An asparagine sits between the two cysteines of the CxxCH heme-attachment motif in this target, a bacterial cytochrome c domain-containing protein. It belongs to a largely helical site, which a 113-residue nanobody approaches with its three CDR loops. The structures here, like every change in binding, come from computation rather than measurement.

Target sequence: MYLFYESEEIFMKKLTMYALLATSSLLASHSALAAGDKDKGKQLFQICANCHGEKARGNSDTKAPQLAGQYDWYLITQLKNFKAGIRGSDPKDINGATMRPMAMTLADDQAIEDVVAYITSMKPVKH

Starting nanobody: QVQLQESGGGLVQPGGSLRLSCAASGTIVSERALGWYRQAPGKERELVASIVPPGFTRYAESVEGRFTISRDNVKNTLYLQMNSLKPEDTAMYYCRDVQSQSWGQGTQVTVSS

Computed backbone of the complex, before any changes:
């Protein structure tokens, strides 16, 4: 009786674990990125504007380049590289080391999509 | 763990002044992108002032010229000086470490005659 009861409990725990793994796999389906939300992007950009300017046209005093008019895929790639430390990790890269913490204000890939949608909605100026 | 404690809110008449303080621990205010946000009843939380290393500041248009963000690196504290207060400045004010997505508990500012 005791061995039979323990065997049933162990079997039910294994069955529950397999069901949880199966449902976890199904629930781990990809969260699709939504198209960038310019309104959310505008809110996120307010921190960036401290250096890049309100219209993302850059500022030589802060050493922040113009972003308006840049390709969206380039902006996305650079923000991901800063967050991952591919850019801005070397202390000899003074401006990159300054930019990397600012990229960290973007919590996830959706925030990156949102801010880039806002940036690319703005028009550049010729320097 | 980042902890942020706001203080200095209260009731003030139009045209008055208040100074908000945000004492920080688990972070170093001179190294962070920090902001003051506010949320009025029925509205979304909005950024009103920010400061980023090495000390660049920016303000929402509605408060520019009236509000001043600053920090004291020795006390590890962020400030918001609010002058010429208007009824539309009535809101809960929050300190934020934007890099860690951390918020303080908020301090109420009420501008009313």
């Amino acid at each position: 009786m005791y061995l039979f009861y323990e065997s049933e409990e162990i079997f039910m725990k294994k069955l529950t674990m397999y069901a949880l793994l199966a449902t976890s796999s199904l629930l781990a389906s990809h969260s699709a990125l939504a198209a960038g939300d310019k309104d959310k992007g505008k809110q996120l950009f307010q921190i960036c504007a401290n250096c890049h300017g309100e219209k993302a046209r850059g500022n030589s005093d802060t050493k922040a380049p113009q972003l308006a008019g840049q390709y969206d895929w380039y902006l996305i790639t650079q923000l991901k590289n800063f967050k991952a430390g591919i850019r801005g990790s070397d202390p000899k890269d003074i401006n990159g080391a300054t930019m990397r913490p600012m990229a960290m204000t973007l919590a996830d890939d959706q925030a990156i999509e949102d801010v880039v949608a806002y940036i690319t909605s703005m028009k550049p100026v010729k320097h | 763990q980042v902890q942020l404690q706001e203080s200095g809110g209260g009731l003030v008449q139009p045209g008055g002044s208040l100074r908000l303080s945000c004492a920080a621990s688990g972070t170093i205010v001179s190294e962070r992108a920090l902001g003051w946000y506010r949320q009025a009843p029925g509205k979304e939380r909005e950024l009103v002032a920010s400061i980023v290393p090495p000390g660049f500041t920016r303000y929402a248009e509605s408060v520019e010229g009236r509000f001043t963000i600053s920090r004291d690196n020795v006390k590890n504290t962020l400030y918001l000086q609010m002058n010429s207060l208007k009824p539309e400045d009535t809101a809960m004010y929050y300190c934020r470490d934007v890099q860690s997505q951390s918020w303080g508990q908020g301090t109420q500012v009420t501008v009313s005659s």

Numbering runs sequentially along each chain, without an antibody scheme. The asparagine is the target's N50, and it faces the binder's CDR2. CDR3 lies against the target's I47 and the stretch from P101 to A107, CDR1 meets its M102, and the binder's framework residue L47 rests on its Q46. Each trial makes replacements in the template, the best design so far, and is compared with it.

## Trial 1: V98I

If the binder takes on V98I, its engagement with the target will likely be severely impaired. In CDR3, V98 rests against the target's I47 and T105. Isoleucine adds just one carbon, yet the variant has no reliable modelled placement. The contacts do not explain this sensitivity.

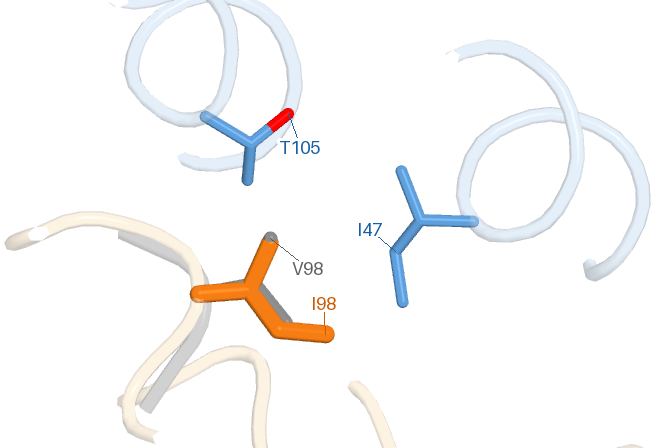
V98I beside the target's I47 and T105, with the old side chain gray, the new one orange and target residues blue. The close-ups each come from a single predicted structure, whose polar contacts are dashed; the discussion ignores those that don't recur across predictions.

## Trial 2: F56Y

Entry — F56Y, binder against the target: a predicted improvement on the template. This CDR2 ring lies against the target's C51 and T62 both before and after. Tyrosine keeps the flat packing surface and adds a hydroxyl, but no new hydrogen bond appears to account for the gain. Y56 enters the template.

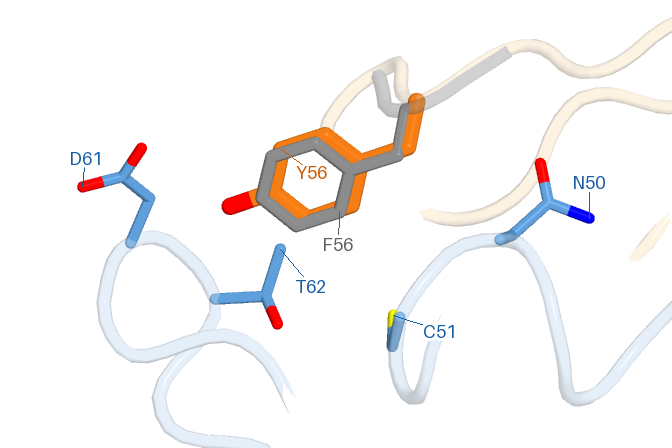
F56Y with the target's N50, C51, D61 and T62.

## Trial 3: R58I

The R58I replacement sharply reduces predicted affinity for the target. In the template, R58 of CDR2 lies along the target's A49 and N50, and its backbone hydrogen-bonds to N50. With isoleucine, no convincing complex emerges. A short, branched hydrocarbon probably cannot stand in for a long, charged side chain on this polar surface.

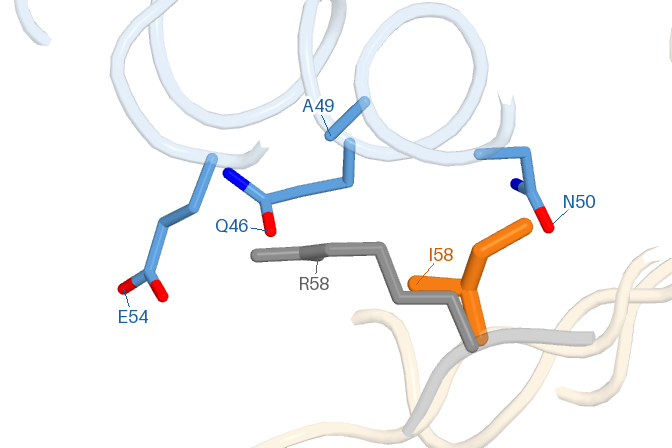
R58I, overlaid on the template's pose, with the target's Q46, A49, N50 and E54.

## Trial 4: Q99L

In the Q99L variant, computed recognition of the target is far poorer than in the template. The binder's Q99, in CDR3, leans on the target's P101. Leucine might seem a natural partner for a proline ring, but the variant's position on the target becomes uncertain, and the old contact does not reveal why.

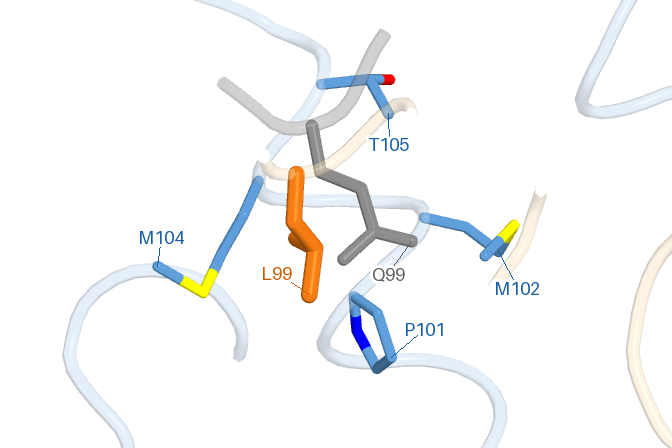
Q99L with the target's P101, M102, M104 and T105.

## Trial 5: P53I

Modelled binding by the P53I variant trails that of the template by a wide margin. The binder's P53 only grazes the target's M102, yet with isoleucine there is no dependable docking arrangement. Proline restricts the backbone, so its value may lie in shaping CDR2.

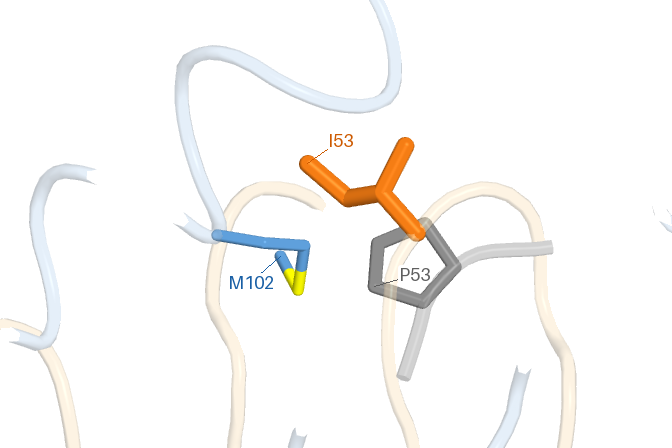
P53I near the target's M102.

## Trial 6: V98F/Q99I

If the binder takes on V98F/Q99I, its engagement with the target will likely be enhanced. Both CDR3 positions keep their partners: F98 meets the target's I47 and T105, and I99 its P101. Elsewhere, the binder's A33 and V52 now reach the target's I47. A backbone hydrogen bond to the target's N50 is gained at binder S50 and lost at R58, and the binder's Q101 leaves the target's A107.

An aromatic ring and a branched hydrocarbon plausibly suit this mostly nonpolar patch, and the distant changes suggest that the binder settles a little differently. Neither replacement is tested alone, so the credit belongs to the pair. Both are carried forward.

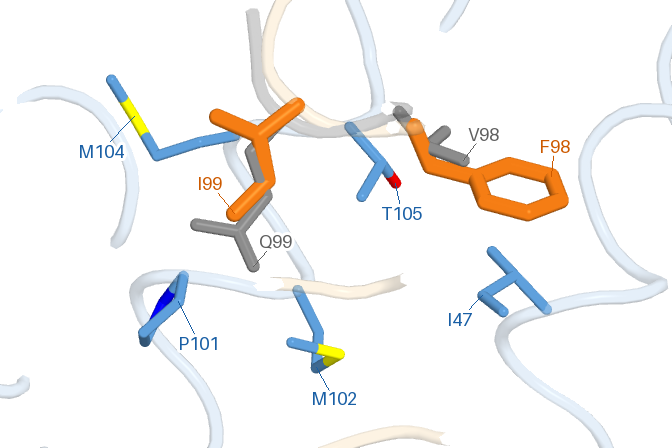
V98F/Q99I with the target's I47, P101, M102, M104 and T105.

## Trial 7: P53T/Q101I

Entry — P53T/Q101I, binder against the target: a large predicted regression from the template. The binder's P53 sits against the target's M102, while its Q101, in CDR3, hydrogen-bonds to the backbone of the target's T105. The variant cannot be placed with confidence. Threonine lacks proline's constraint and an isoleucine side chain cannot form that bond, so either could be responsible.

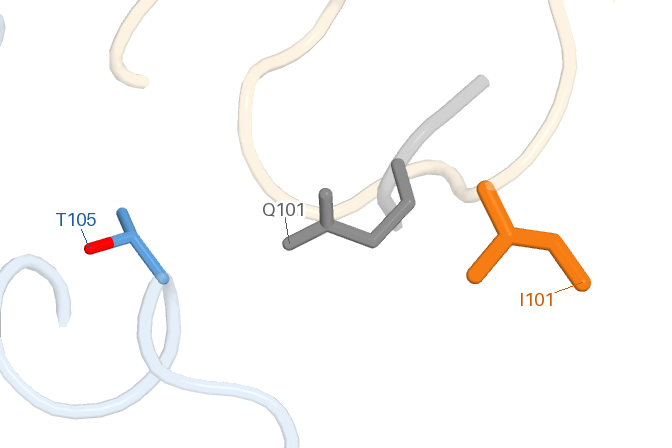
Q101I, overlaid on the template's pose, beside the target's T105.

## Trial 8: P54A

The P54A replacement enhances predicted affinity for the target. The binder's P54, in CDR2, has no consistent partner, and alanine merely brushes the target's T98. Next door, however, the binder's P53 gains contact with the target's P101. Removing the second of two consecutive prolines may let the loop settle closer to the helix. A54 joins Y56, F98 and I99 in the template.

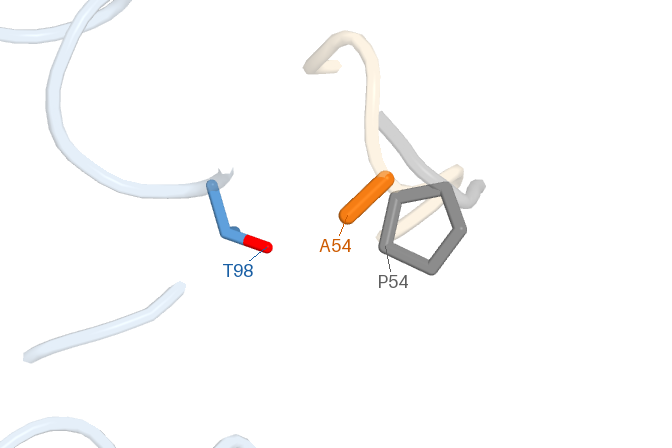
P54A near the target's T98.

## Trial 9: A33I

In the A33I variant, computed recognition of the target is much poorer than in the template. A33 of CDR1 fits against the target's I47 and M102. Isoleucine keeps both and extends to the target's P101 and T105, but the binder's P53 and I99 lose their hold on P101. The larger side chain appears to act as a wedge, making its own contacts at its neighbours' expense.

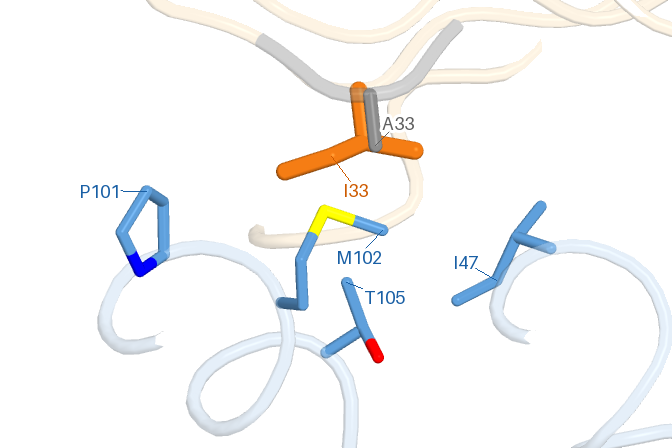
A33I with the target's I47, P101, M102 and T105.

## Trial 10: Y56F/R58N

Modelled binding by the Y56F/R58N variant falls far behind that of the template. F56 keeps the tyrosine's backbone hydrogen bond to the target's N50 and its packing with C51 and T62. In this template, R58 lies along the target's A49, N50 and E54, hydrogen-bonds to the backbone of Q46 and forms a salt bridge with E54. Asparagine, shorter and neutral, retains only the contact with N50. That points toward position 58, though this trial alone cannot separate the replacements.

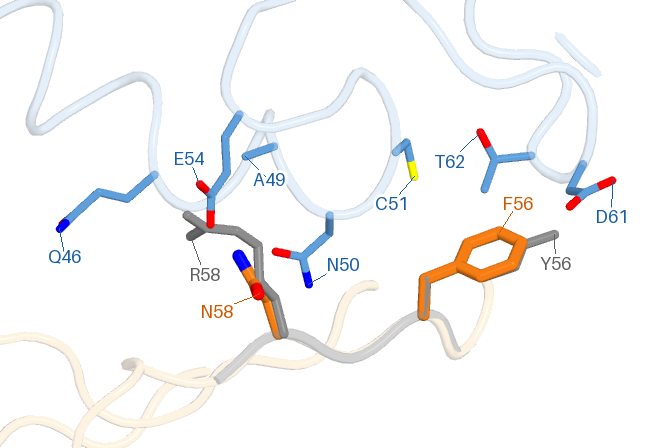
Y56F/R58N with the target's Q46, A49, N50, C51, E54, D61 and T62.

## Trial 11: Y56I

If the binder takes on Y56I, its engagement with the target will likely be preserved. Isoleucine keeps the backbone hydrogen bond to the target's N50 and the contact with T62, and it leans on N50 in place of C51. A bulky aliphatic side chain seems able to do the ring's job. With no clear gain, Y56 stays.

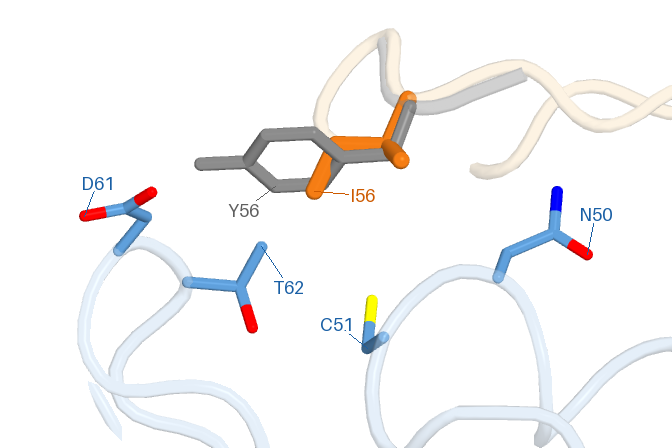
Y56I with the target's N50, C51, D61 and T62.

## Trial 12: I99L

Entry — I99L, binder against the target: a predicted regression from the template. I99 spans the target's P101 and M104, whereas leucine holds only M104. The binder's P53 also loses the target's P101, and the binder's Q101 loses its hydrogen bond to the backbone of the target's T105. A new bond from Y56 to the backbone of the target's D61 does not make up the difference. The two side chains are isomers, so shape is the likely cause: isoleucine branches closer to the backbone.

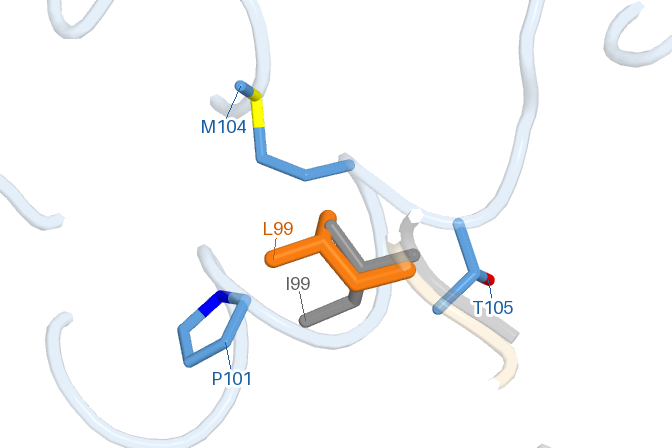
I99L with the target's P101, M104 and T105.

## Trial 13: I51T/R58F

The I51T/R58F replacements greatly reduce predicted affinity for the target. The binder's I51, in CDR2, makes only glancing contact with the target's I47 and N50, and the variant yields no trustworthy complex. Phenylalanine offers bulk but cannot reproduce the bonds from R58 to the target's Q46 and E54. Threonine may also weaken the loop's internal packing, and the two effects cannot be told apart.

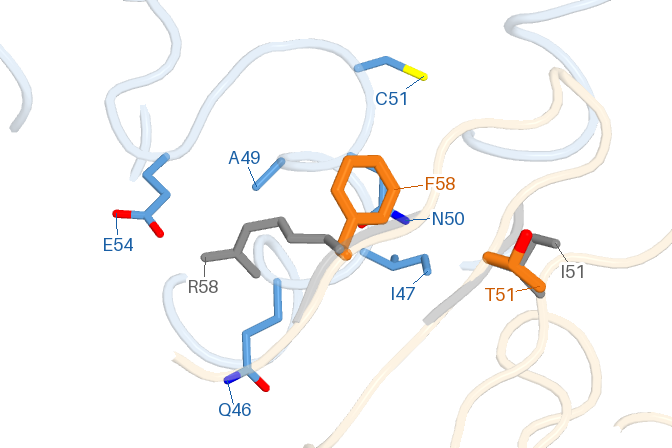
I51T/R58F, overlaid on the template's pose, with the target's Q46, I47, A49, N50, C51 and E54.

## Trial 14: S50R

In the S50R variant, computed recognition of the target is far poorer than in the template. The binder's S50, in CDR2, hydrogen-bonds to the target's N50 through both its hydroxyl and its backbone. With arginine, the binder finds no well-defined position. Arginine can donate hydrogen bonds too, but it is probably much too long for such close quarters.

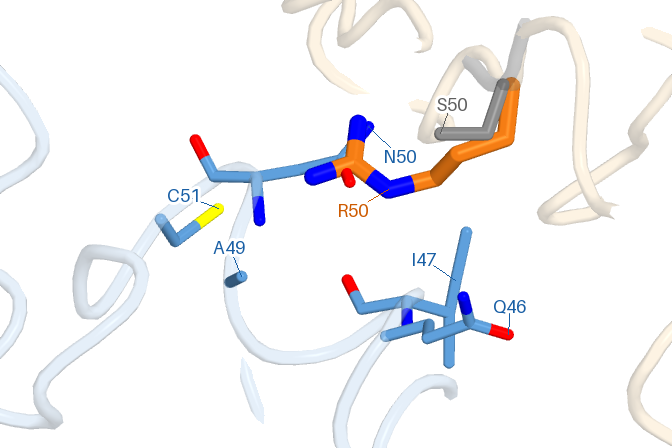
S50R, overlaid on the template's pose, with the target's Q46, I47, A49, N50 and C51.

## Trial 15: R58D

Modelled binding by the R58D variant lags well behind that of the template. Aspartate puts a short, negative side chain where arginine pairs with the target's E54 and reaches the backbone of Q46. No credible arrangement remains. Charge repulsion may contribute, although the poor showing of neutral replacements suggests that losing arginine is enough.

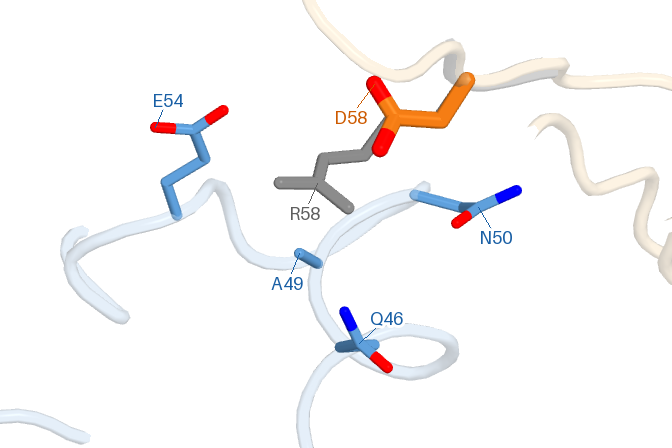
R58D, overlaid on the template's pose, with the target's Q46, A49, N50 and E54.

## Trial 16: A33S/V52S

If the binder takes on A33S/V52S, its engagement with the target will likely be badly impaired. A33 in CDR1 and V52 in CDR2 both press on the target's I47 and M102, and V52 also meets its N50. The variant has no reliable placement. Burying hydroxyls against nonpolar side chains is probably costly, and valine's packing surface is lost as well, but neither replacement is isolated.

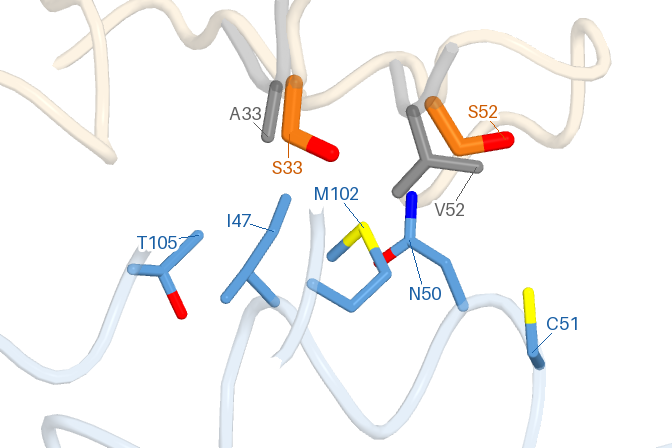
A33S/V52S, overlaid on the template's pose, with the target's I47, N50, C51, M102 and T105.

## Trial 17: Y56G

Entry — Y56G, binder against the target: a steep predicted regression from the template. Glycine gives up the packing with the target's C51 and T62 and only skims N50. Even the backbone hydrogen bond to N50 disappears. A substantial side chain here seems both to cover the target and to hold the binder's backbone in place.

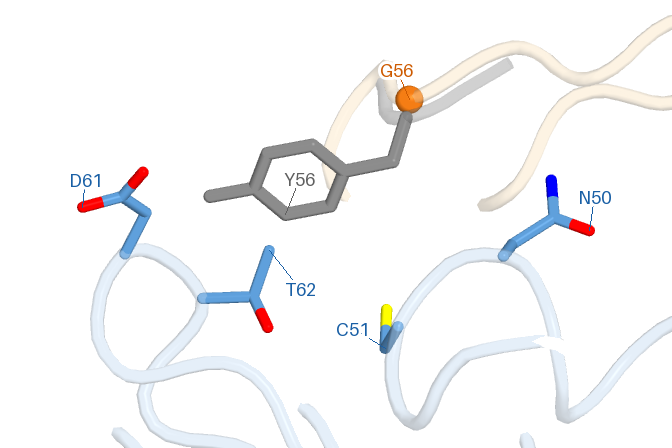
Y56G with the target's N50, C51, D61 and T62.

## Trial 18: R58S

The R58S replacement strongly reduces predicted affinity for the target. Serine still touches the target's N50, but the contact with A49, the hydrogen bond to the backbone of Q46 and the salt bridge with E54 are gone. Polarity alone appears insufficient without arginine's reach and positive charge.

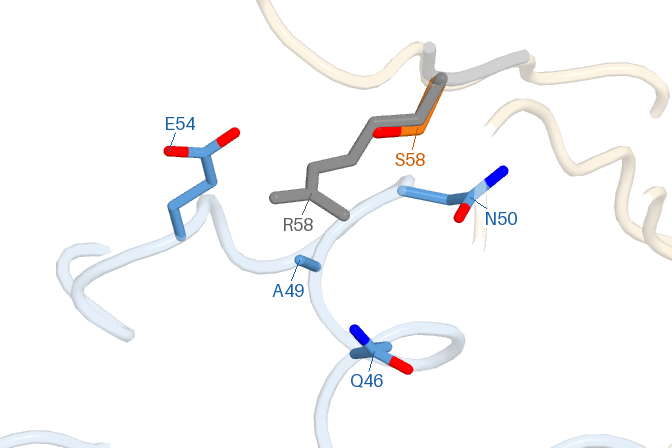
R58S with the target's Q46, A49, N50 and E54.

## Trial 19: Y56F

In the Y56F variant, computed recognition of the target is about equal to that of the template. Phenylalanine keeps the backbone hydrogen bond to the target's N50 and the packing with C51 and T62. The hydroxyl thus seems dispensable in this background, despite the gain in trial 2, and R58N is the likely cause of the loss in trial 10. The template keeps Y56.

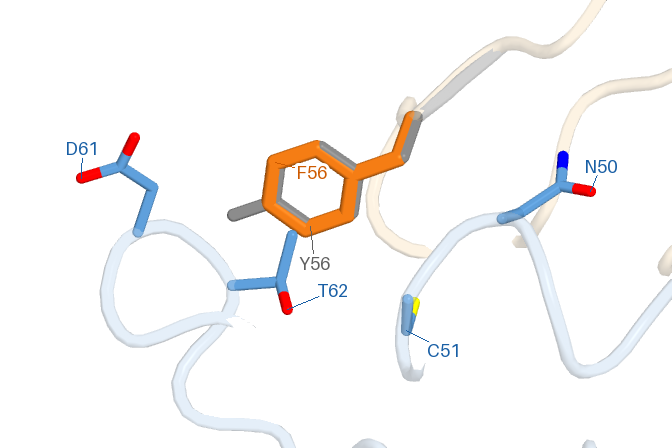
Y56F with the target's N50, C51, D61 and T62.

## The best design

The best design is the template from trial 8, carrying P54A/F56Y/V98F/Q99I. It is predicted to bind far better than the starting nanobody, and its interface is modelled with confidence.

Final sequence: QVQLQESGGGLVQPGGSLRLSCAASGTIVSERALGWYRQAPGKERELVASIVPAGYTRYAESVEGRFTISRDNVKNTLYLQMNSLKPEDTAMYYCRDFISQSWGQGTQVTVSS

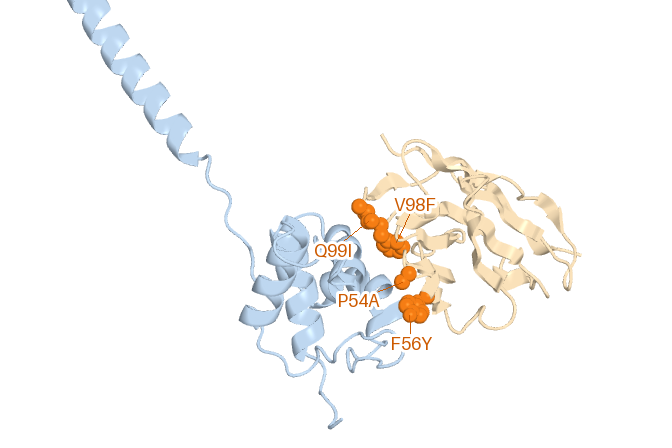
The whole final complex, with the target pale blue, the binder pale orange and the side chains that differ from the start as orange spheres.

## What this target wants

Around the target's N50, the predictions favor a closely fitted CDR2. The binder's S50 supplies short-range hydrogen bonds, and its R58 supplies the length and charge to reach the target's Q46 backbone and E54. Binder position 56 needs enough bulk to meet the target's T62, and tyrosine, phenylalanine and isoleucine all serve.

On the surface formed by the target's I47, P101, M102, M104 and T105, the predictions favor nonpolar side chains of particular shapes: a small A33 beside V52, and F98 together with I99. The binder's Q101 adds a hydrogen bond to the target's T105 backbone, though its worth is never tested alone. Proline is preferred at binder position 53 and alanine at 54.

The predictions argue against replacing the binder's R58 or P53, putting arginine at 50, removing the side chain at 56, enlarging A33, or turning both 33 and 52 into serine. Seemingly mild choices also fare poorly, namely isoleucine at 98 in the starting design and leucine at 99 in both backgrounds tried. Extra contacts at one position are no guarantee of a gain when they displace those of its neighbours.